# Designing a nanobody against a DUF1476 domain-containing protein

The target, a DUF1476 domain-containing protein from Phycisphaerae: MSGFSKREDAFENKFAFDAEKRFKVEARRNKLLAQWFGDRAKMSADQIAQYAAELIQHDLKKPGDDDVLKKLAADLKARGVTVSETEVRAEMSRCVQIASEQTANEG

The starting nanobody, numbered sequentially: EVQLQASGGGFVQPGGSLRLSCAASGYDLSSYSVGWFRQAPGKEREFVSAIFNDPDDDTYYADSVKGRFTISRDNSKNTVYLQMNSLRAEDTATYYCAPLALAYAGRGSSDSDYWGQGTQVTVSS

Here is the predicted structure of the unmutated complex.
């Protein structure tokens, strides 16, 4: 038990550590997306922080479901902000890249 | 397997309070973002609350529990708590805690080993 469990625990700990790093990238991406959204929607800093929390909660509502693009597009339309789907997708990709760089530098 | 153990459930009247505990064995819980989830009979497991592993310990809540539930972390006890106040019948469920990243890695949604036994909360008049 102890010898076998020790080896499996070491493997599981690395898997959990790697998964936590990926999760942090996604959370950082959502904060960056909220800033971008808020700039276009002319939101205050407090409103942007609240929206970042909404994006993160959206990802947390259903495990395995990450449809933040759909939420962003709907929220932009609801505020009357004209942004093409292509531009939203490009911004999401940019935010993923930046989030990956920022979380790597925090390590 | 990385496992978290939820405890502290029970029977309570509407308006009552309970505090759930989430403890880990075999690793340092302070290194992970932790979430609470719940599942009522015949329903999908749903997100309740989370506390992130970042310098500010950012917390998040499902809309249905915001203002009534408070998540917190005590690193000296390697434990995460969920304080549940103003309980309603709709809060009746089995409550589970898990590392957020593992719950969302695609293995946690249907894999009972990641979720553990959970703790039953029953709110009934």
């Amino acid at each position: 038990m102890s010898g076998f469990s020790k080896r499996e625990d070491a493997f599981e700990n690395k898997f959990a550590f790697d998964a936590e790093k990926r999760f942090k990238v996604e959370a950082r991406r959502n904060k960056l997306l909220a800033q971008w959204f808020g700039d276009r929607a002319k939101m205050s800093a407090d409103q942007i922080a609240q929206y970042a929390a909404e994006l993160i909660q959206h990802d947390l509502k259903k495990p395995g479901d990450d449809d933040v693009l759909k939420k962003l597009a709907a929220d932009l339309k609801a505020r009357g902000v004209t942004v093409s789907e292509t531009e939203v997708r490009a911004e999401m990709s940019r935010c993923v890249q930046i989030a990956s760089e920022q979380t790597a530098n925090e390590g | 397997e990385v496992q978290l153990q939820a405890s502290g459930g029970g029977f309570v009247q509407p308006g009552g309070s309970l505090r759930l505990s989430c403890a880990a064995s075999g690793y340092d819980l302070s290194s992970y973002s932790v979430g609470w989830f719940r599942q009522a009979p015949g329903k999908e497991r749903e997100f309740v609350s989370a506390i992130f592993n970042d310098p500010d310990d950012d917390t998040y809540y499902a809309d249905s529990v915001k203002g009534r539930f408070t998540i917190s972390r005590d690193n000296s006890k390697n434990t995460v708590y969920l304080q549940m106040n103003s309980l309603r019948a709709e809060d009746t469920a089995t409550y589970y805690c898990a590392p957020l990243a593992l719950a969302y890695a695609g293995r946690g949604s249907s894999d009972s080993d990641y979720w553990g036994q959970g703790t039953q909360v029953t709110v009934s008049s």

All structures here are predictions, and each mutation's effect on binding is computed rather than measured.

## 1. L100Y and Y104L

This CDR3 pair is inferior by the score to the current lead, the starting nanobody. Originally, L100 rests against target F23 and L60, while Y104 contacts target P63 and L60 and hydrogen-bonds to the latter's backbone. The variant cannot be placed reliably on the target, and either mutation could be responsible.

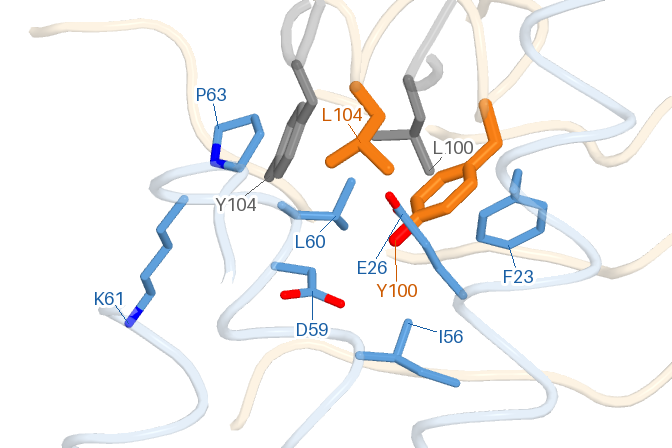
L100Y and Y104L near target F23, L60 and P63, with old side chains gray, new ones orange and target residues blue. Throughout, dashed lines are the polar contacts of just the one model drawn; some don't hold up in repeat predictions, and the text doesn't count them.

## 2. G26V and Y114W

Mutating CDR1 and CDR3 together leaves the score essentially unchanged. Neither position makes lasting contact before or after, which may explain why larger side chains are tolerated. Binder Y27 newly meets target A16, but the current lead stays.

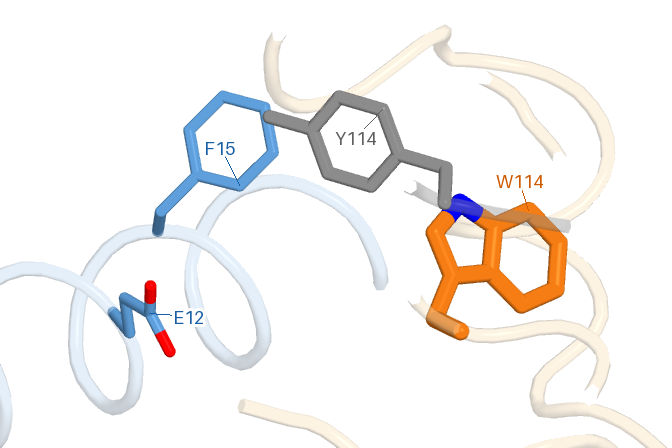
Y114W beside target E12 and F15.

## 3. A103V

With A103V in CDR3, predicted binding is about the same. The alanine only grazes target P63, and the valine finds no consistent partner. A new backbone hydrogen bond from binder E1 to target E12 brings no evident benefit, and the mutation is dropped.

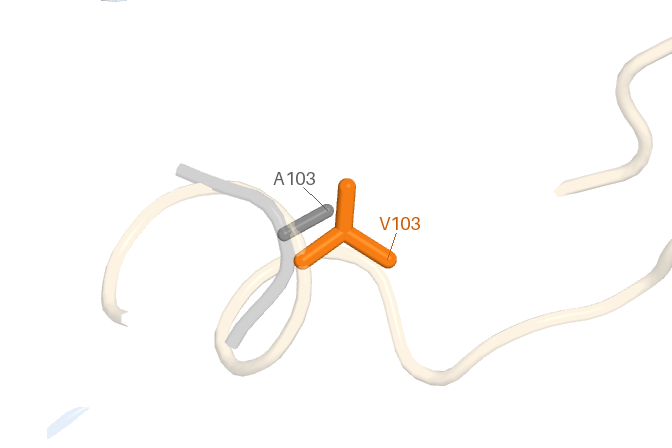
A103V, with no target residue close enough to draw.

## 4. S31K

The CDR1 mutation S31K scores level with the current lead and is not kept. Serine and lysine both merely brush target E20, so the added positive charge yields no salt bridge. Binder A101 and R107 lose their packing against target E20 and F15, respectively, without apparent cost.

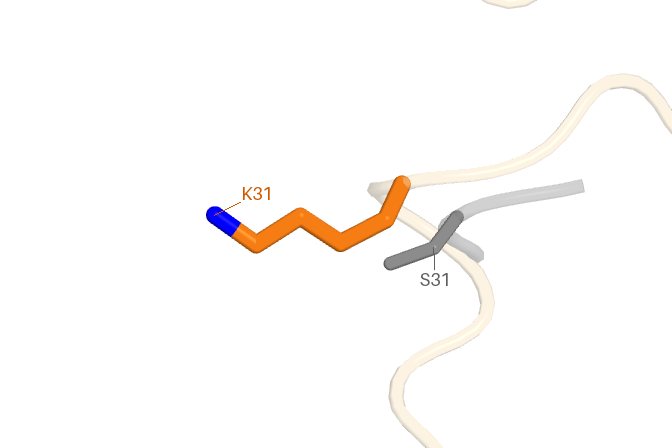
S31K, with no target residue within drawing range.

## 5. A101L

The A101L variant is expected to be a much weaker binder. In CDR3, A101 nestles against target A19, E20 and F23; with leucine, no dependable pose emerges. The space against this helix probably fits a methyl group but little more.

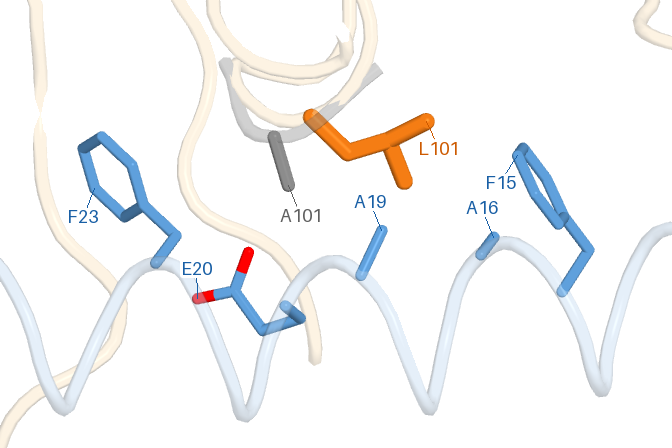
A101L laid onto the earlier design's pose, among target F15, A16, A19, E20 and F23.

## 6. S33N

S33N, in CDR1, is far inferior by the score. The serine hydrogen-bonds to target E20 through both backbone and side chain, and lies against target F23. Asparagine leaves the binding mode uncertain: although polar, its larger amide presumably cannot reproduce the small hydroxyl's fit.

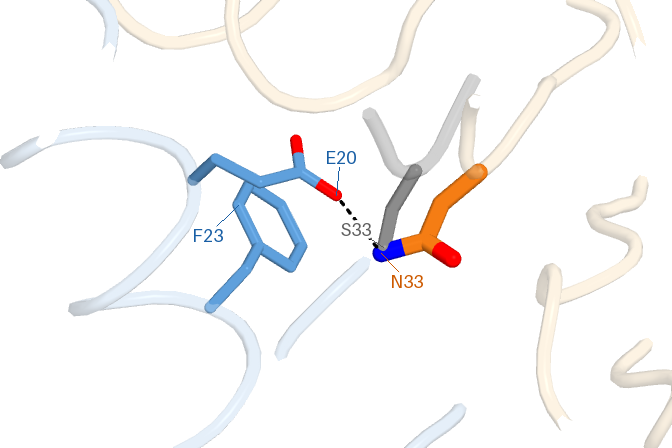
S33N next to target E20 and F23.

## 7. N53E

Introducing N53E into CDR2 gives what is expected to be a far weaker binder. The asparagine lies against target K24, but the glutamate variant has no convincing pose. A nearby lysine might seem to invite an acid; repulsion from target E20 or neighbouring binder aspartates may outweigh that attraction.

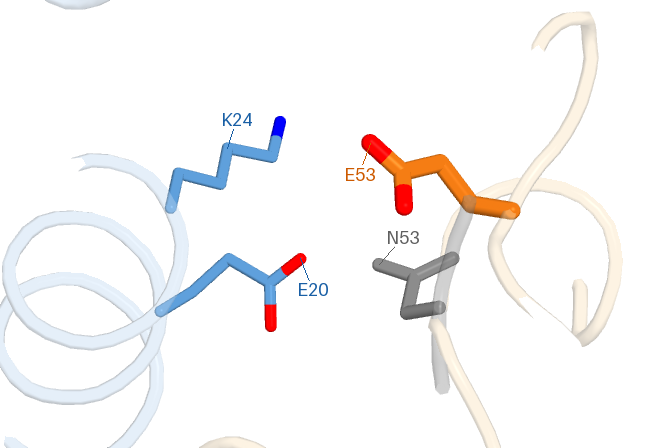
N53E near target E20 and K24.

## 8. S33V

By the score, S33V is inferior. Valine only skims target E20 and K24, losing the serine's hydrogen bonds to E20 and its packing on F23. The missing hydroxyl and the branched shape may both matter.

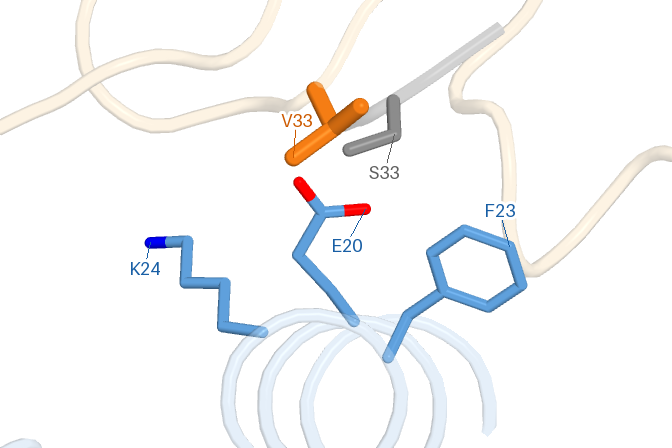
S33V with target E20, F23 and K24.

## 9. S31Y and S33T

Together, these CDR1 mutations are expected to make a weaker binder. Tyrosine, like the serine before it, hardly reaches target E20, while threonine preserves the hydrogen bonds to E20 and the packing on F23. These contacts do not explain the decline, and neither mutation is tested alone.

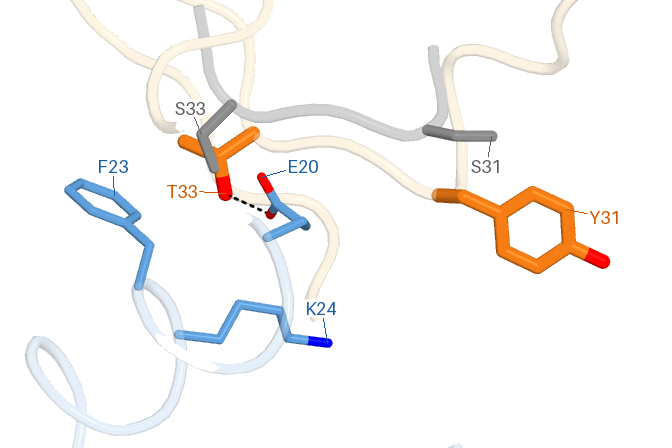
S31Y and S33T near target E20, F23 and K24.

## 10. S31K, A103V and Y104S

This combination is superior by the score and becomes the current lead. Binder K31 remains marginal to target E20, but CDR3 rearranges its contacts. Position 104 gives up target L60 and P63 to lie against F23, while V103 settles on L60. Elsewhere, binder Y27 meets target A16, P55 meets target E106, and D56 forms a salt bridge with target K31.

S31K and A103V were each neutral alone, which points toward Y104S or a cooperative effect. Removing the aromatic ring may let the loop repack, but no variant isolates that mutation.

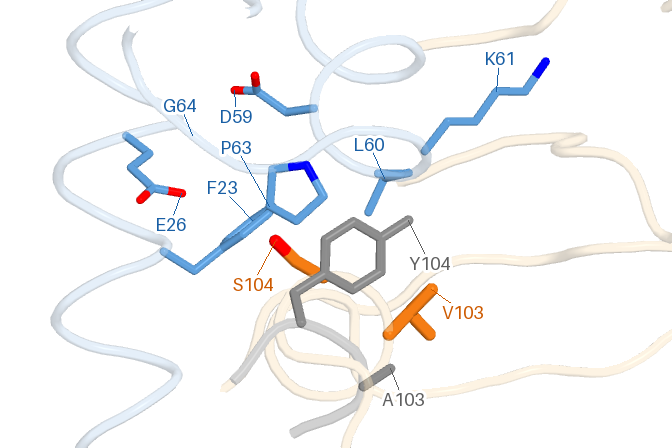
A103V and Y104S near target F23, D59, L60 and P63.

## 11. A105L

A105L in CDR3 makes no appreciable difference to the score. Leucine reaches target F15, where alanine had no regular partner, but binder A101 loses contact with target E20. The gain and loss may cancel, and alanine is retained.

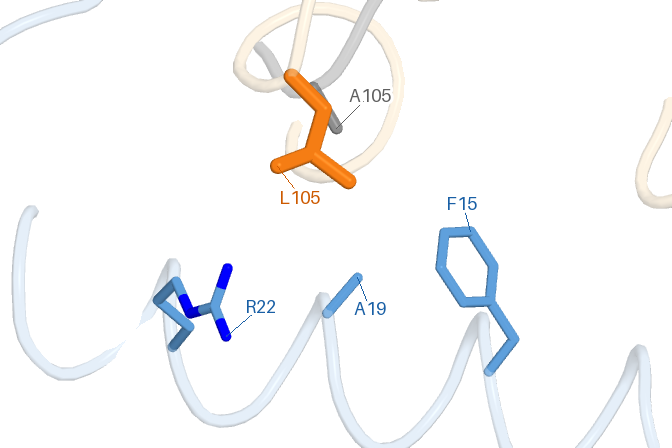
A105L beside target F15, A19 and R22.

## 12. F52L

With F52L in CDR2, the nanobody is expected to be a stronger binder, and the mutation is carried forward. Phenylalanine contacts target F23, A27 and I56, whereas leucine keeps only F23. Binder Y61 gains a backbone hydrogen bond to target Q50 as binder D63 loses its bond there; binder Y27 and Y32 release target A16 and F17, respectively. The contacts offer no clear explanation, though a smaller hydrophobic residue may seat more easily.

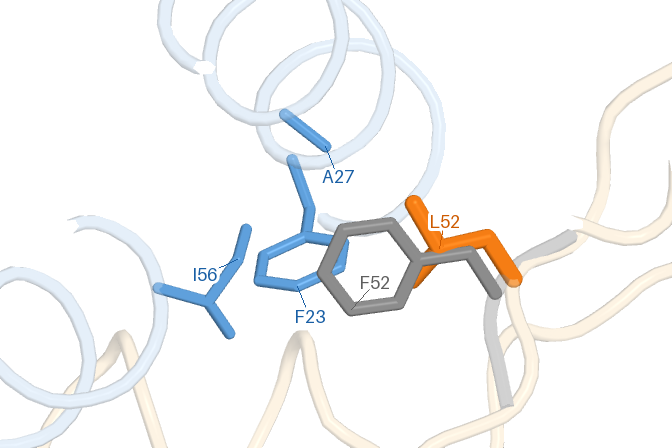
F52L facing target F23, A27 and I56.

## 13. Y27R, D56Y and L100G

These mutations, one in each CDR, are far inferior by the score. Beforehand, Y27 grazes target D9, D56 pairs with target K31, and L100 spans target F23 and L60. No credible pose remains. Removing both an acidic partner and a hydrophobic side chain is plausibly costly, but the individual effects cannot be separated.

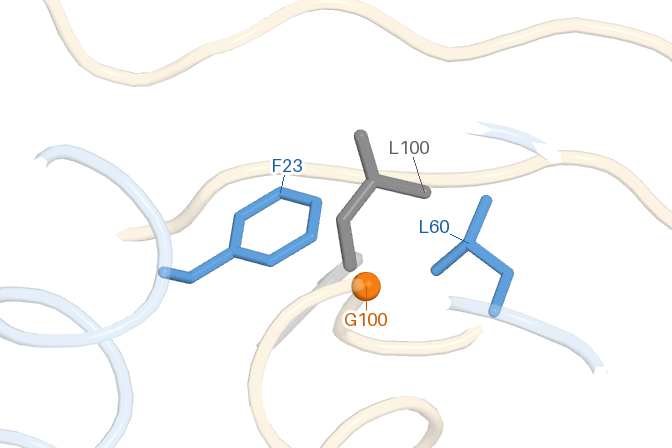
L100G beside target F23 and L60.

## 14. D28T

Predicted binding holds steady with D28T in CDR1. Neither residue engages the target persistently, so this negative charge appears dispensable. The current lead is unchanged.

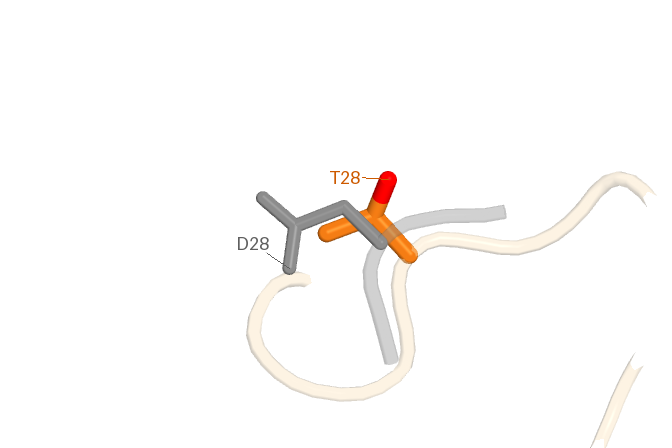
D28T, with no target residue near enough to show.

## 15. L100R

L100R is expected to produce a much weaker binder. Arginine retains leucine's contacts with target F23 and L60 and adds hydrogen bonds to the backbones of target D59 and L60, but the pose shifts. Binder F47 meets target K61, while binder A50 and Y60 gain target L60 and binder F37 loses it. Binder Y60 also leaves target A52, and the salt bridge from D56 to target K31 breaks.

Every variant replacing L100 has fared worse, suggesting that this hydrophobic site suits a medium-sized aliphatic residue.

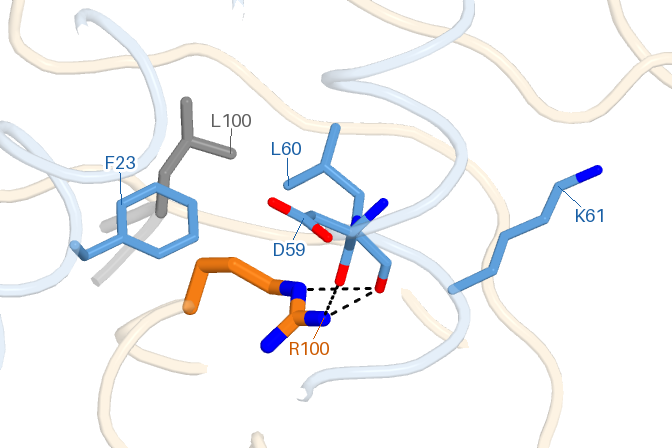
L100R among target F23, D59, L60 and K61.

## 16. S33R

The score marks S33R as far inferior. Serine's hydrogen bonds to target E20 and contact with F23 give way to an unresolved pose. Arginine could in principle pair with E20, but all the larger residues tried here appear in poorer designs, suggesting that space is tight.

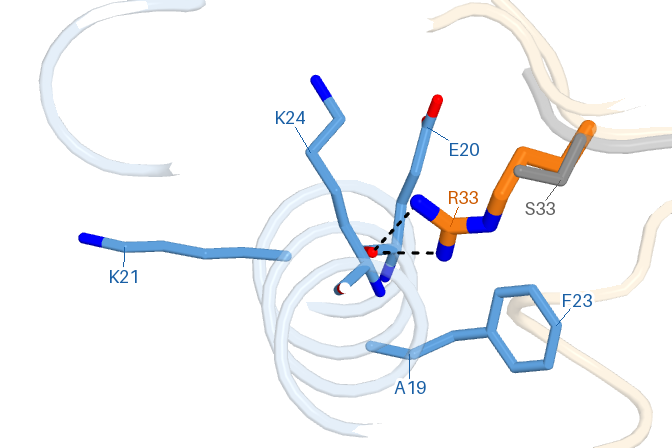
S33R near target E20, F23 and K24.

## 17. D58T and S104R

Combining D58T in CDR2 with S104R in CDR3 gives a design expected to be a stronger binder, and both are kept. T58 replaces the aspartate's salt bridge to target K31 with a hydrogen bond, and binder D54 takes over from D56 in pairing with that lysine. R104 keeps serine's contact with target F23, adds a salt bridge to target E26, and lies along target D59, hydrogen-bonding to its backbone. Binder D63 regains target Q50, though close to the like-charged target E54.

Arginine's long chain and charged tip seem suited to this border between hydrophobic and acidic surfaces, but the gain belongs to the pair.

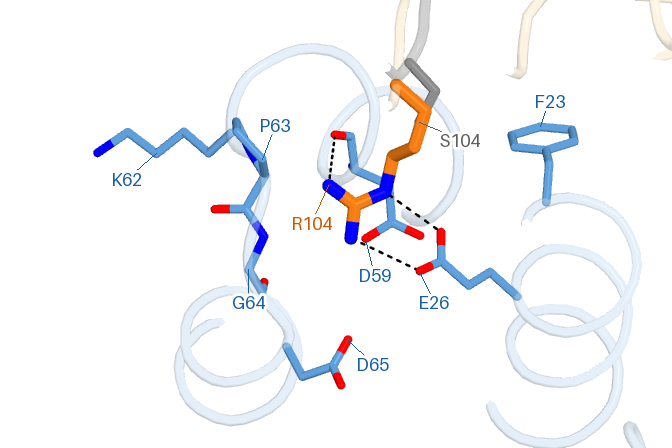
S104R among target F23, E26, D59 and P63.

## What the predictions favor

The best design carries S31K, F52L, D58T, A103V and Y104R. It is far superior to the start by the score, and its interface is predicted with confidence.

Its sequence: EVQLQASGGGFVQPGGSLRLSCAASGYDLSKYSVGWFRQAPGKEREFVSAILNDPDDTTYYADSVKGRFTISRDNSKNTVYLQMNSLRAEDTATYYCAPLALVRAGRGSSDSDYWGQGTQVTVSS

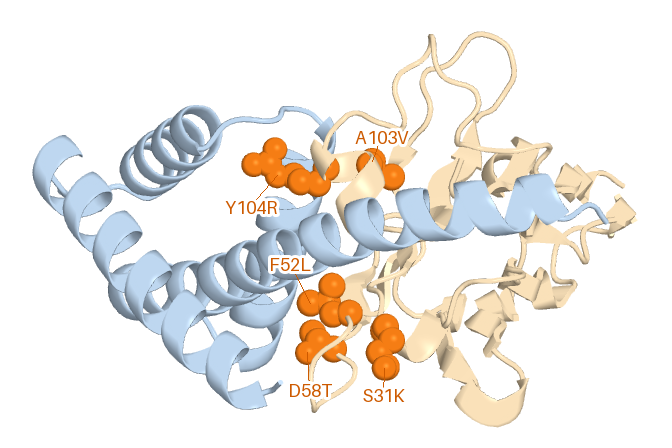
The final complex, target pale blue and binder pale orange, with side chains that differ from the start as orange spheres.

The predictions favor close hydrophobic packing around target F23 and L60. Binder L52, L100 and A101 surround F23, while F47, L100 and V103 cover L60. Binder L102 and Y32 extend this surface over target F15 and A16, and binder Y60 rests on target A52, A53 and I56.

Around this core, the favored design has complementary polar partners: a small serine at 33 for target E20, arginines at 104 and 107 for target E26 and E12, and D54 and T58 for target K31. Binder D63 and K66 hydrogen-bond to target Q50.

The predictions argue against enlarging binder S33 or A101, replacing L100, or putting glutamate at 53. Additional contacts, as at positions 100 and 105, need not help, and changes at peripheral positions such as 26, 28 and 114 offer little. This target appears to reward side chains sized to its hydrophobic patch, with polar and charged groups matched to the rim.